Mutating a nanobody against a Kitasatospora TIR domain-containing protein

The target, a TIR domain-containing protein from Kitasatospora: MPAIFVNYRTGDQEAVAALLDHGLSYRFGSERVFRASKSIAPGSRYPQELIAGVRNCAVLLAVVGPRWFDVQGRDGRPAVEDPEDWPRREIAEAFAVGALVIPVLVGDTPRLRPERLPEPLAALADCQHRRLDLRTSHTDLTRIADELAALIPELAAHDTAVR

The starting nanobody, numbered sequentially along its chain: DVQLQESGGGSVQAGGSLTLSCTASGLTDSIILMGWYRQAPGKERELIATIFLEGNIHYKDSVQGRFIITRDNTGDNTKSTVTLQMNRLKPEDTAVYYCNTIGLLGLRETWGQGTRVTVSS

Folding the sequences together gives this model.
């Protein structure tokens, strides 16, 4: 099962999820890094494998870029305000199962504030975040990977950088 | 739109070498990274090599020392080529190989169509 679940919002900074995969798979093995699905069509079944992936991860990395609050759902409302929004549901599920949740703020994205978050995600504002600047991405990925290894014994046991 | 053209696949006996090439065209900005994934029959696609804008290179353990990724940034900013030199090939390296890029502006992940590599014993 994956140890790291990468959550992101299509239309915000979805390429950062791929960037995290490239940087973290080297350290912990590709089999321990999974990307969150981007969106769900109305009426389609979201793969139960992705929900199982969230439930079994040691950590969820929530990619939050400058458009995270602005991306609209199919009805024109902000996607984050929709209870059926999959990026939102994945974060809420990670909290429900007690996984570690780390917001990854892209560039100078402002810190998350609880009054801007829907109720199920309010705890996200209390999580210790990390920053990822796209122009220094390898440096910042190394710092994130080092922190994950320090926090999560399963990742430390498989960390190629200490071997 | 960024377009990826892959080439260099084929069949080779174990111990042989192949070179894969991937050219990204239609670029309007710098590429943050270029990399290679592979997918063997019945398996999930796996990341095997990455070269970052900063110049850093990552390899999956099973190809370290055998595969060499390089990036050619000569010419204008509308194209970038990455090459994967695969040496001492093993039957386990049999897979479809996919080039992958992430652009700096636009922040878009792009995939190639895949090139088949077959390594016979």
């Amino acid at each position: 099962m994956p140890a790291i679940f990468v959550n992101y919002r299509t239309g915000d900074q979805e390429a950062v999820a791929a960037l995290l995969d490239h940087g973290l798979s080297y350290r912990f093995g590709s089999e321990r890094v999974f990307r969150a699905s981007k969106s769900i069509a109305p009426g389609s079944r979201y793969p139960q494998e992705l929900i199982a992936g969230v439930r079994n991860c040691a950590v969820l990395l929530a990619v939050v870029g400058p458009r995270w609050f602005d991306v609209q759902g199919r009805d024109g409302r902000p996607a984050v305000e929709d209870p059926e929004d999959w990026p939102r549901r994945e974060i809420a599920e990670a909290f429900a199962v007690g996984a570690l949740v780390i917001p990854v703020l892209v560039g100078d994205t402002p810190r998350l504030r609880p009054e801007r978050l829907p109720e199920p995600l309010a705890a996200l504002a209390d999580c210790q975040h990390r920053r990822l600047d796209l122009r220094t991405s390898h440096t910042d990925l190394t710092r994130i990977a080092d922190e994950l290894a320090a926090l999560i014994p399963e990742l430390a046991a498989h960390d190629t950088a200490v071997r | 739109d960024v377009q990826l053209q892959e080439s260099g696949g084929g069949s080779v006996q174990a111990g042989g070498s192949l070179t894969l090439s991937c050219t990204a065209s239609g670029l309007t900005d710098s590429i943050i990274l270029m990399g290679w994934y592979r997918q063997a029959p019945g398996k999930e696609r796996e990341l095997i090599a990455t070269i970052f804008l900063e110049g850093n290179i990552h390899y999956k353990d099973s190809v370290q020392g055998r595969f060499i990724i390089t990036r050619d940034n000569t010419g204008d900013n509308t194209k970038s080529t990455v090459t994967l030199q695969m040496n001492r090939l093993k039957p386990e390296d049999t897979a479809v190989y996919y080039c992958n890029t992430i652009g700096l502006l636009g922040l878009r992940e792009t995939w190639g169509q895949g090139t088949r590599v077959t390594v016979s014993s």

All structures here are computed rather than measured, so read every effect on binding as a prediction.

1. What does H58W do in the nanobody's CDR2? It is predicted to weaken binding. Tryptophan keeps histidine's packing on target Y26 and H138 and its hydrogen bond to H138, and also reaches target G23 and L141. Elsewhere, binder Y37 loses a hydrogen bond to target R35, and binder L107 leaves target L134. The larger ring may gain locally at the expense of the wider fit. The starting design remains the current lead.

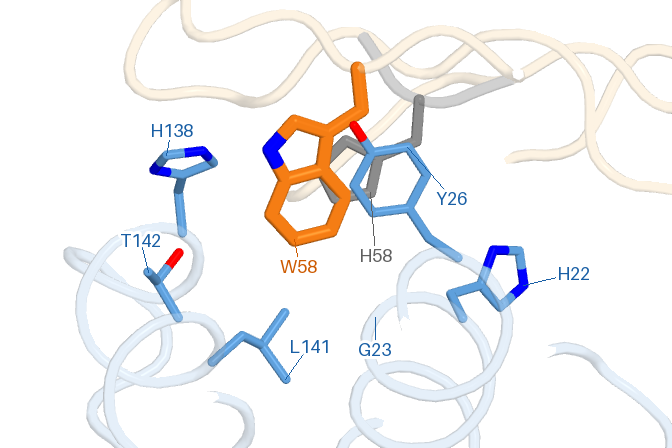
H58W near target Y26, H138 and L141, with the old side chain gray, the new one orange and target residues blue. Only one of the repeated predictions is pictured each time, with dashes for its possible hydrogen bonds; the text counts only contacts that most of the models share.

2. How does T50K, also in CDR2, fare? The design is expected to be a much weaker binder. Threonine packs against target H22 and hydrogen-bonds to it, whereas the lysine design cannot be placed reliably. A long, charged side chain probably fits badly where a short, polar one sat.

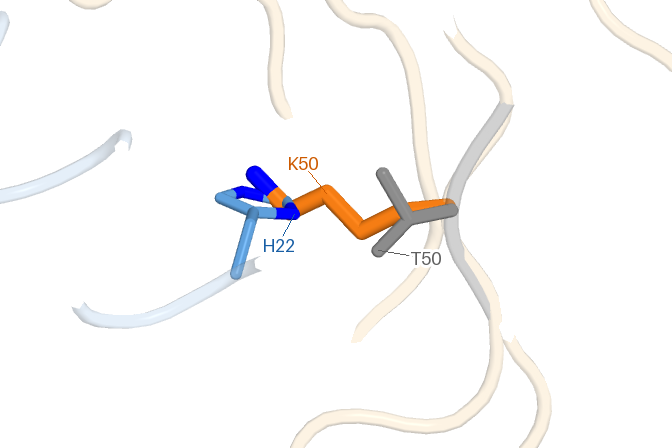
T50K beside target H22, overlaid on the earlier pose.

3. What happens with L104A in CDR3? Predicted binding is essentially unchanged, and the mutation is not kept. Leucine rests on target L134, while alanine makes no lasting contact, and binder Y37 stops packing on target H22. This leucine seems to contribute little on balance.

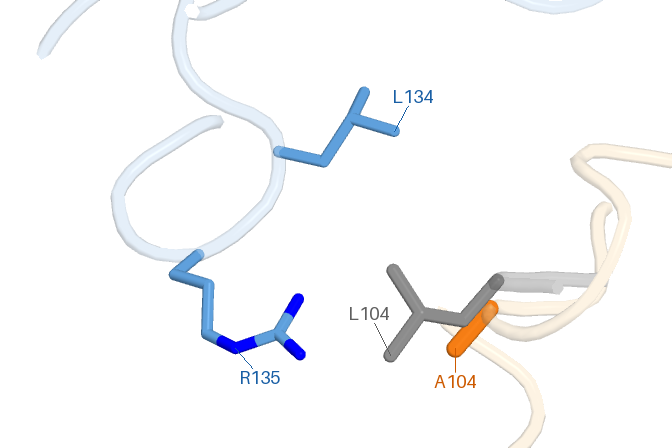
L104A near target L134 and R135.

4. What comes of pairing L33Y in CDR1 with I102L in CDR3? The result is a large predicted loss. Binder L33 lies against target L19 and H22, and binder I102 against target A18 and L19. The mutant has no dependable modeled arrangement. This helical surface may be sensitive to side-chain size and branching, but neither mutation can be singled out.

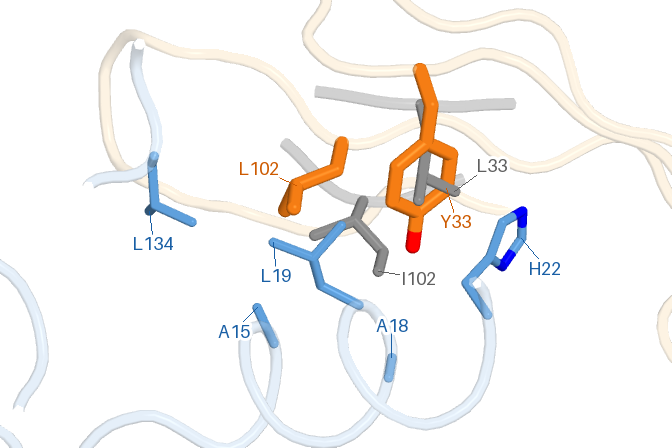
L33Y and I102L near target A18, L19 and H22.

5. How does H58S compare with the current lead? It is a poorer predicted binder, and its placement is uncertain. Serine can form hydrogen bonds, but it is probably too short to span target Y26 and H138 as histidine does.

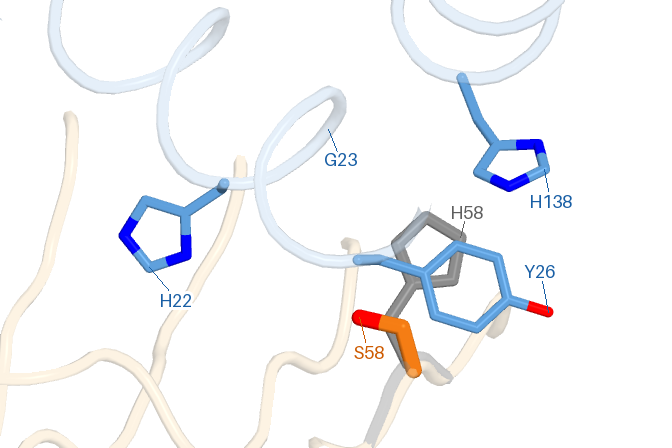
H58S near target Y26 and H138, overlaid on the earlier pose.

6. What about G35N in CDR1 with Y59L in CDR2? Together they are predicted to weaken binding sharply, leaving no clear binding mode. Binder G35 only grazes target H22, and binder Y59 only grazes target Y26, so lost contacts explain little. Asparagine might crowd the space glycine leaves, or tyrosine might support the nanobody's own structure.

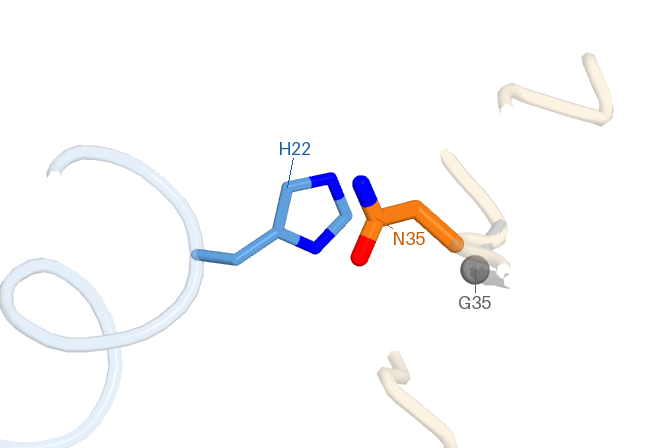
G35N beside target H22, overlaid on the earlier pose.

7. What is the effect of L107V in CDR3? It brings a predicted gain and becomes the current lead. Leucine packed on target L134, while the shorter valine just brushes target A15. Binder E54 gains hydrogen bonds to the backbone and side chain of target T139. Meanwhile, binder Y37 loses its hydrogen bond to target R35, and binder T50's packing and N100's hydrogen bond at target H22 disappear. Valine's own contact does not explain the gain, which may come from a small resettling of the interface.

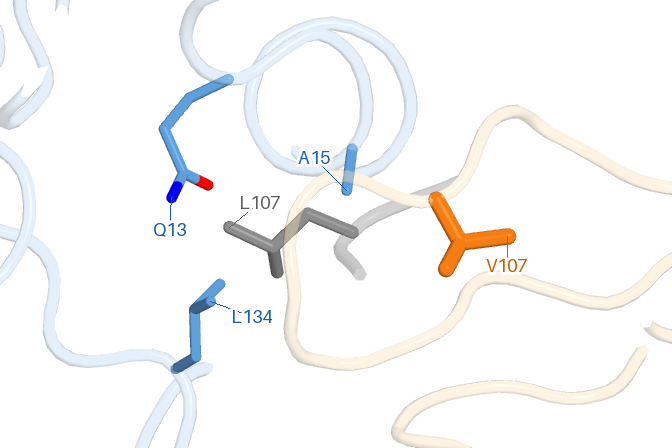
L107V near target Q13, A15 and L134.

8. How do G106S and V107K fare together in CDR3? They make a far poorer predicted binder, with no trustworthy placement. Binder G106 lightly touches target Q13, E14 and A15, and binder V107 skims target A15. Serine may restrict the loop, or lysine may be too long and charged here, but the pair does not separate these possibilities.

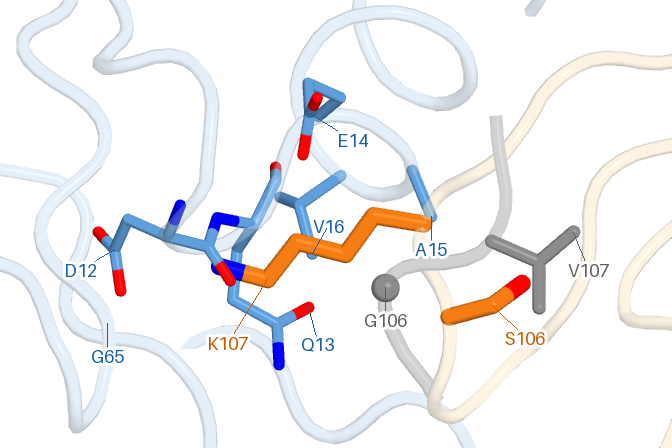
G106S and V107K near target Q13, E14 and A15, overlaid on the earlier pose.

9. What follows from L33G in CDR1 with L104P in CDR3? Expect a much weaker binder. In the current lead, L33 packs on target H22, and L104 on target L134 and R135. The mutant's position is unresolved. Glycine removes a nonpolar side chain and proline constrains the backbone, so either could be responsible.

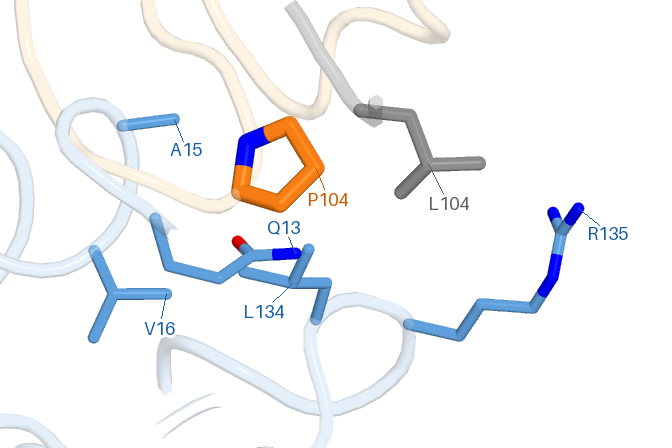
L104P near target L134 and R135, overlaid on the earlier pose.

10. What does H58E do to the current lead? It is predicted to weaken binding greatly. Histidine packs on target Y26 and H138 and hydrogen-bonds to the latter, while the glutamate design has no reliable modeled fit. Trading a ring for a negative charge appears unfavorable in this particular design, though the contacts do not show why.

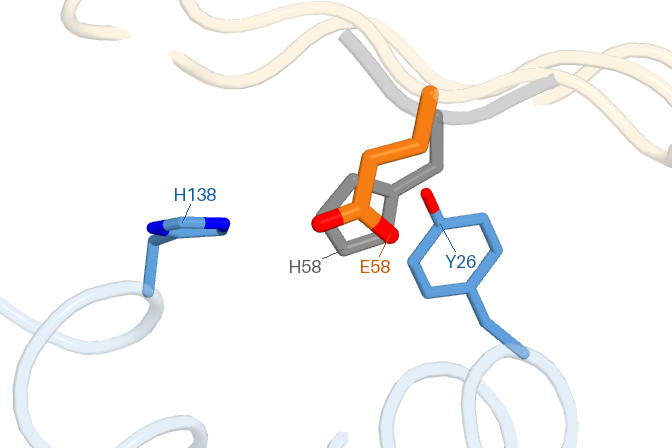
H58E near target Y26 and H138, overlaid on the earlier pose.

11. How does the CDR3 mutation N100D turn out? It gives a steep predicted loss and an uncertain placement. Asparagine now makes only slight contact with target H22, which hardly accounts for the effect. Aspartate is nearly the same size, so its charge, or the loss of a hydrogen-bond donor, is the likelier cause.

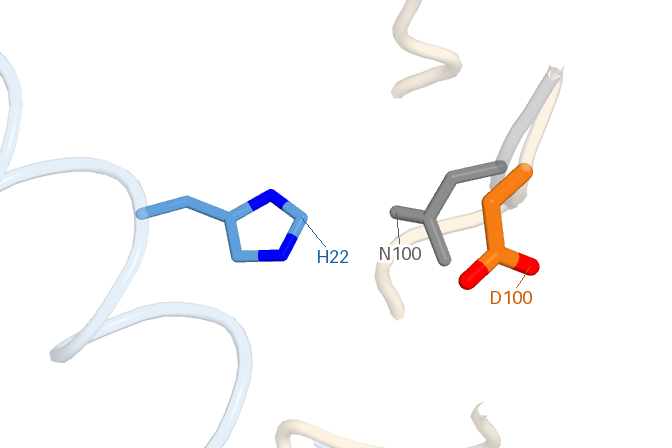
N100D beside target H22, overlaid on the earlier pose.

12. What happens with F52S in CDR2? This design is expected to be a far weaker binder. Phenylalanine presses against target H138 and L141, whereas the serine design finds no convincing position. A small, polar side chain presumably leaves that surface uncovered.

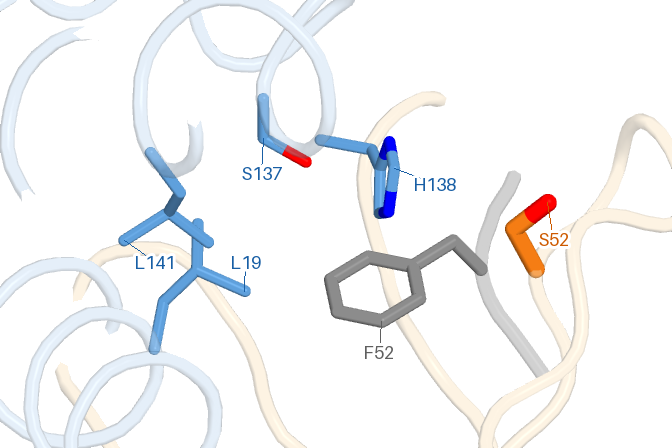
F52S near target H138 and L141, overlaid on the earlier pose.

13. And what happens with F52W? It is predicted to strengthen binding, and it joins L107V in the current lead. Tryptophan retains the packing on target H138 and L141 and extends to target L19 and G23. Its broader ring bridges two helical stretches, which suggests that this position rewards a large aromatic surface.

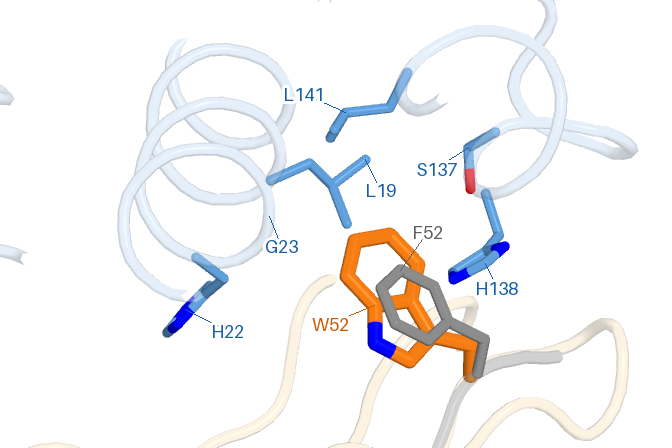
F52W among target L19, G23, H138 and L141.

14. What does E54Y do in CDR2? It makes a much poorer predicted binder. Glutamate packs on target T136 and H138 and hydrogen-bonds to the backbone of S137, H138 and T139, as well as the T139 side chain. Tyrosine gives all this up for a glancing contact with target R135. Backbone NH groups at the start of a helix welcome a negative carboxylate, and tyrosine probably cannot fill that role.

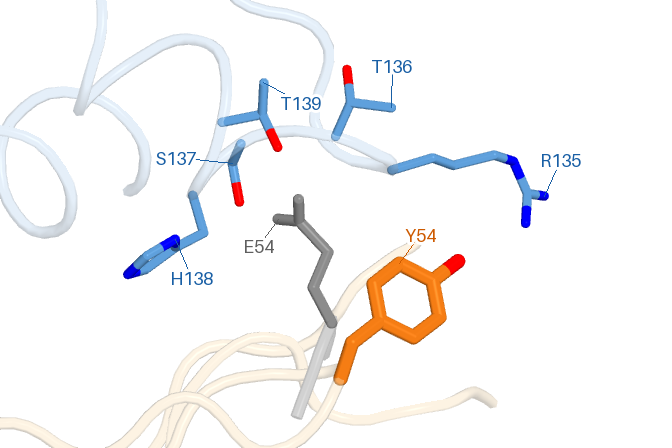
E54Y near the target stretch from R135 to T139.

15. How does W52F combined with H58W compare? The predicted loss is large. The nanobody shifts, and F52 only skims target H22, losing tryptophan's packing on target L19, G23, H138 and L141. Binder W58 gives up histidine's hydrogen bond to target H138, packing on target S25, Y26 and S30 and bonding to the S25 backbone. Binder Y37 gains hydrogen bonds to target D21 and R35, but binder E54 loses its hold on target T136 and the S137 and H138 backbone. Both mutations may contribute, and the two positions do not seem interchangeable as homes for tryptophan.

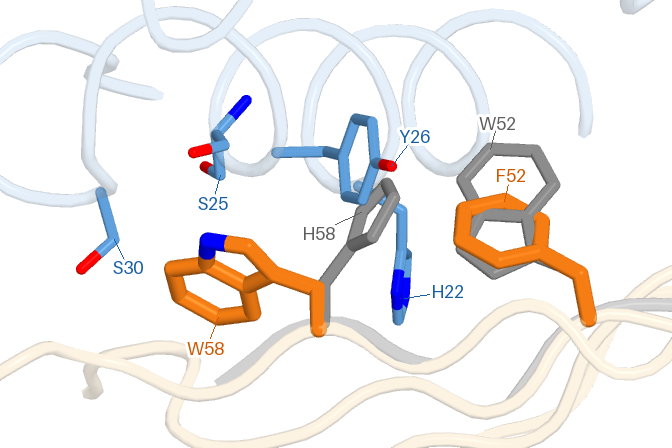
W52F and H58W near target H22, S25, Y26 and S30, with the old binder overlaid on the new pose.

16. What is the effect of W52N? It is predicted to weaken binding severely, and the design cannot be positioned with confidence. Like serine, asparagine is small and polar, and probably cannot replace an aromatic ring across target L19, G23, H138 and L141.

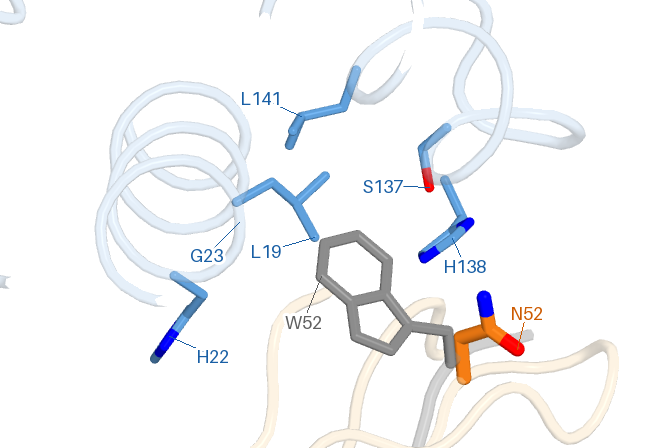
W52N near target L19, H138 and L141, overlaid on the earlier pose.

17. What comes of H58E in CDR2 together with G106M in CDR3? The design is expected to be a stronger binder and becomes the current lead. Like histidine, glutamate packs on target Y26 and hydrogen-bonds to target H138. Neither glycine nor methionine at binder position 106 makes a lasting target contact, while binder W52 trades target L141 for S137. The contacts do not explain the gain, and neither mutation can claim it alone. H58E was a large predicted loss in design 10, so its effect may depend on W52, M106 or both.

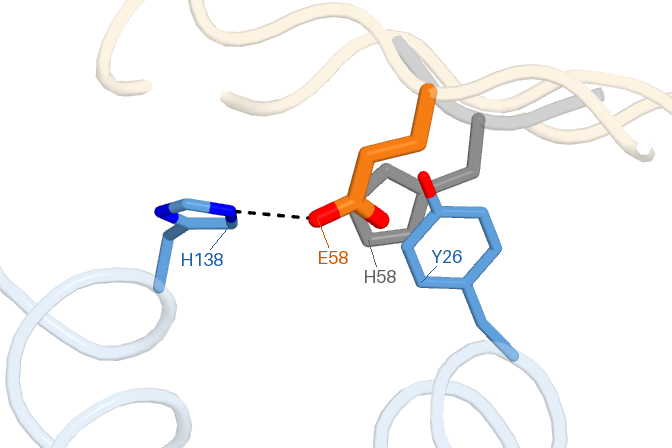
H58E near target Y26 and H138.

The best design overall carries F52W, H58E, G106M and L107V. It is a far better predicted binder than the starting nanobody, and its interface is modeled with confidence.

Its sequence: DVQLQESGGGSVQAGGSLTLSCTASGLTDSIILMGWYRQAPGKERELIATIWLEGNIEYKDSVQGRFIITRDNTGDNTKSTVTLQMNRLKPEDTAVYYCNTIGLLMVRETWGQGTRVTVSS

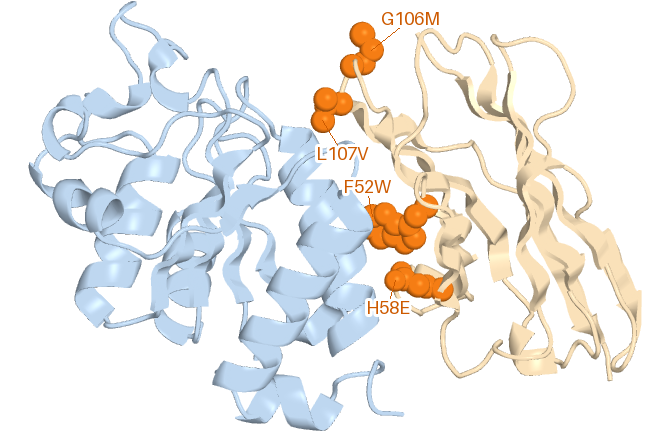
The whole final complex, with the target pale blue, the binder pale orange and side chains that differ from the start as orange spheres.

What does this target want from a binder? In CDR2, the predictions favor a large aromatic at position 52, with tryptophan covering target L19, S137 and H138. They also favor glutamate at 54, hydrogen-bonding to the helix start at target S137 to T139. Binder N56 and E58 add hydrogen bonds to target H138, and E58 packs on target Y26. Histidine also serves at 58, where glutamate is favored only alongside W52 and M106.

Around target H22, the predictions favor a short, polar T50, accompanied by binder L33, Y37 and L47. Nonpolar binder I32, L33 and I102 cover target L19. At 107 they prefer compact valine, which in the final model packs on target A15 and L134. Binder L104 appears more dispensable, and the salt bridge from binder D61 to target R163 is untested.

The predictions argue against small polar residues at binder position 52, tyrosine at 54, lysine at 50, aspartate at 100, and serine or tryptophan at 58. They also disfavor the pairs L33Y with I102L, G35N with Y59L, G106S with V107K, and L33G with L104P, without showing which member is responsible.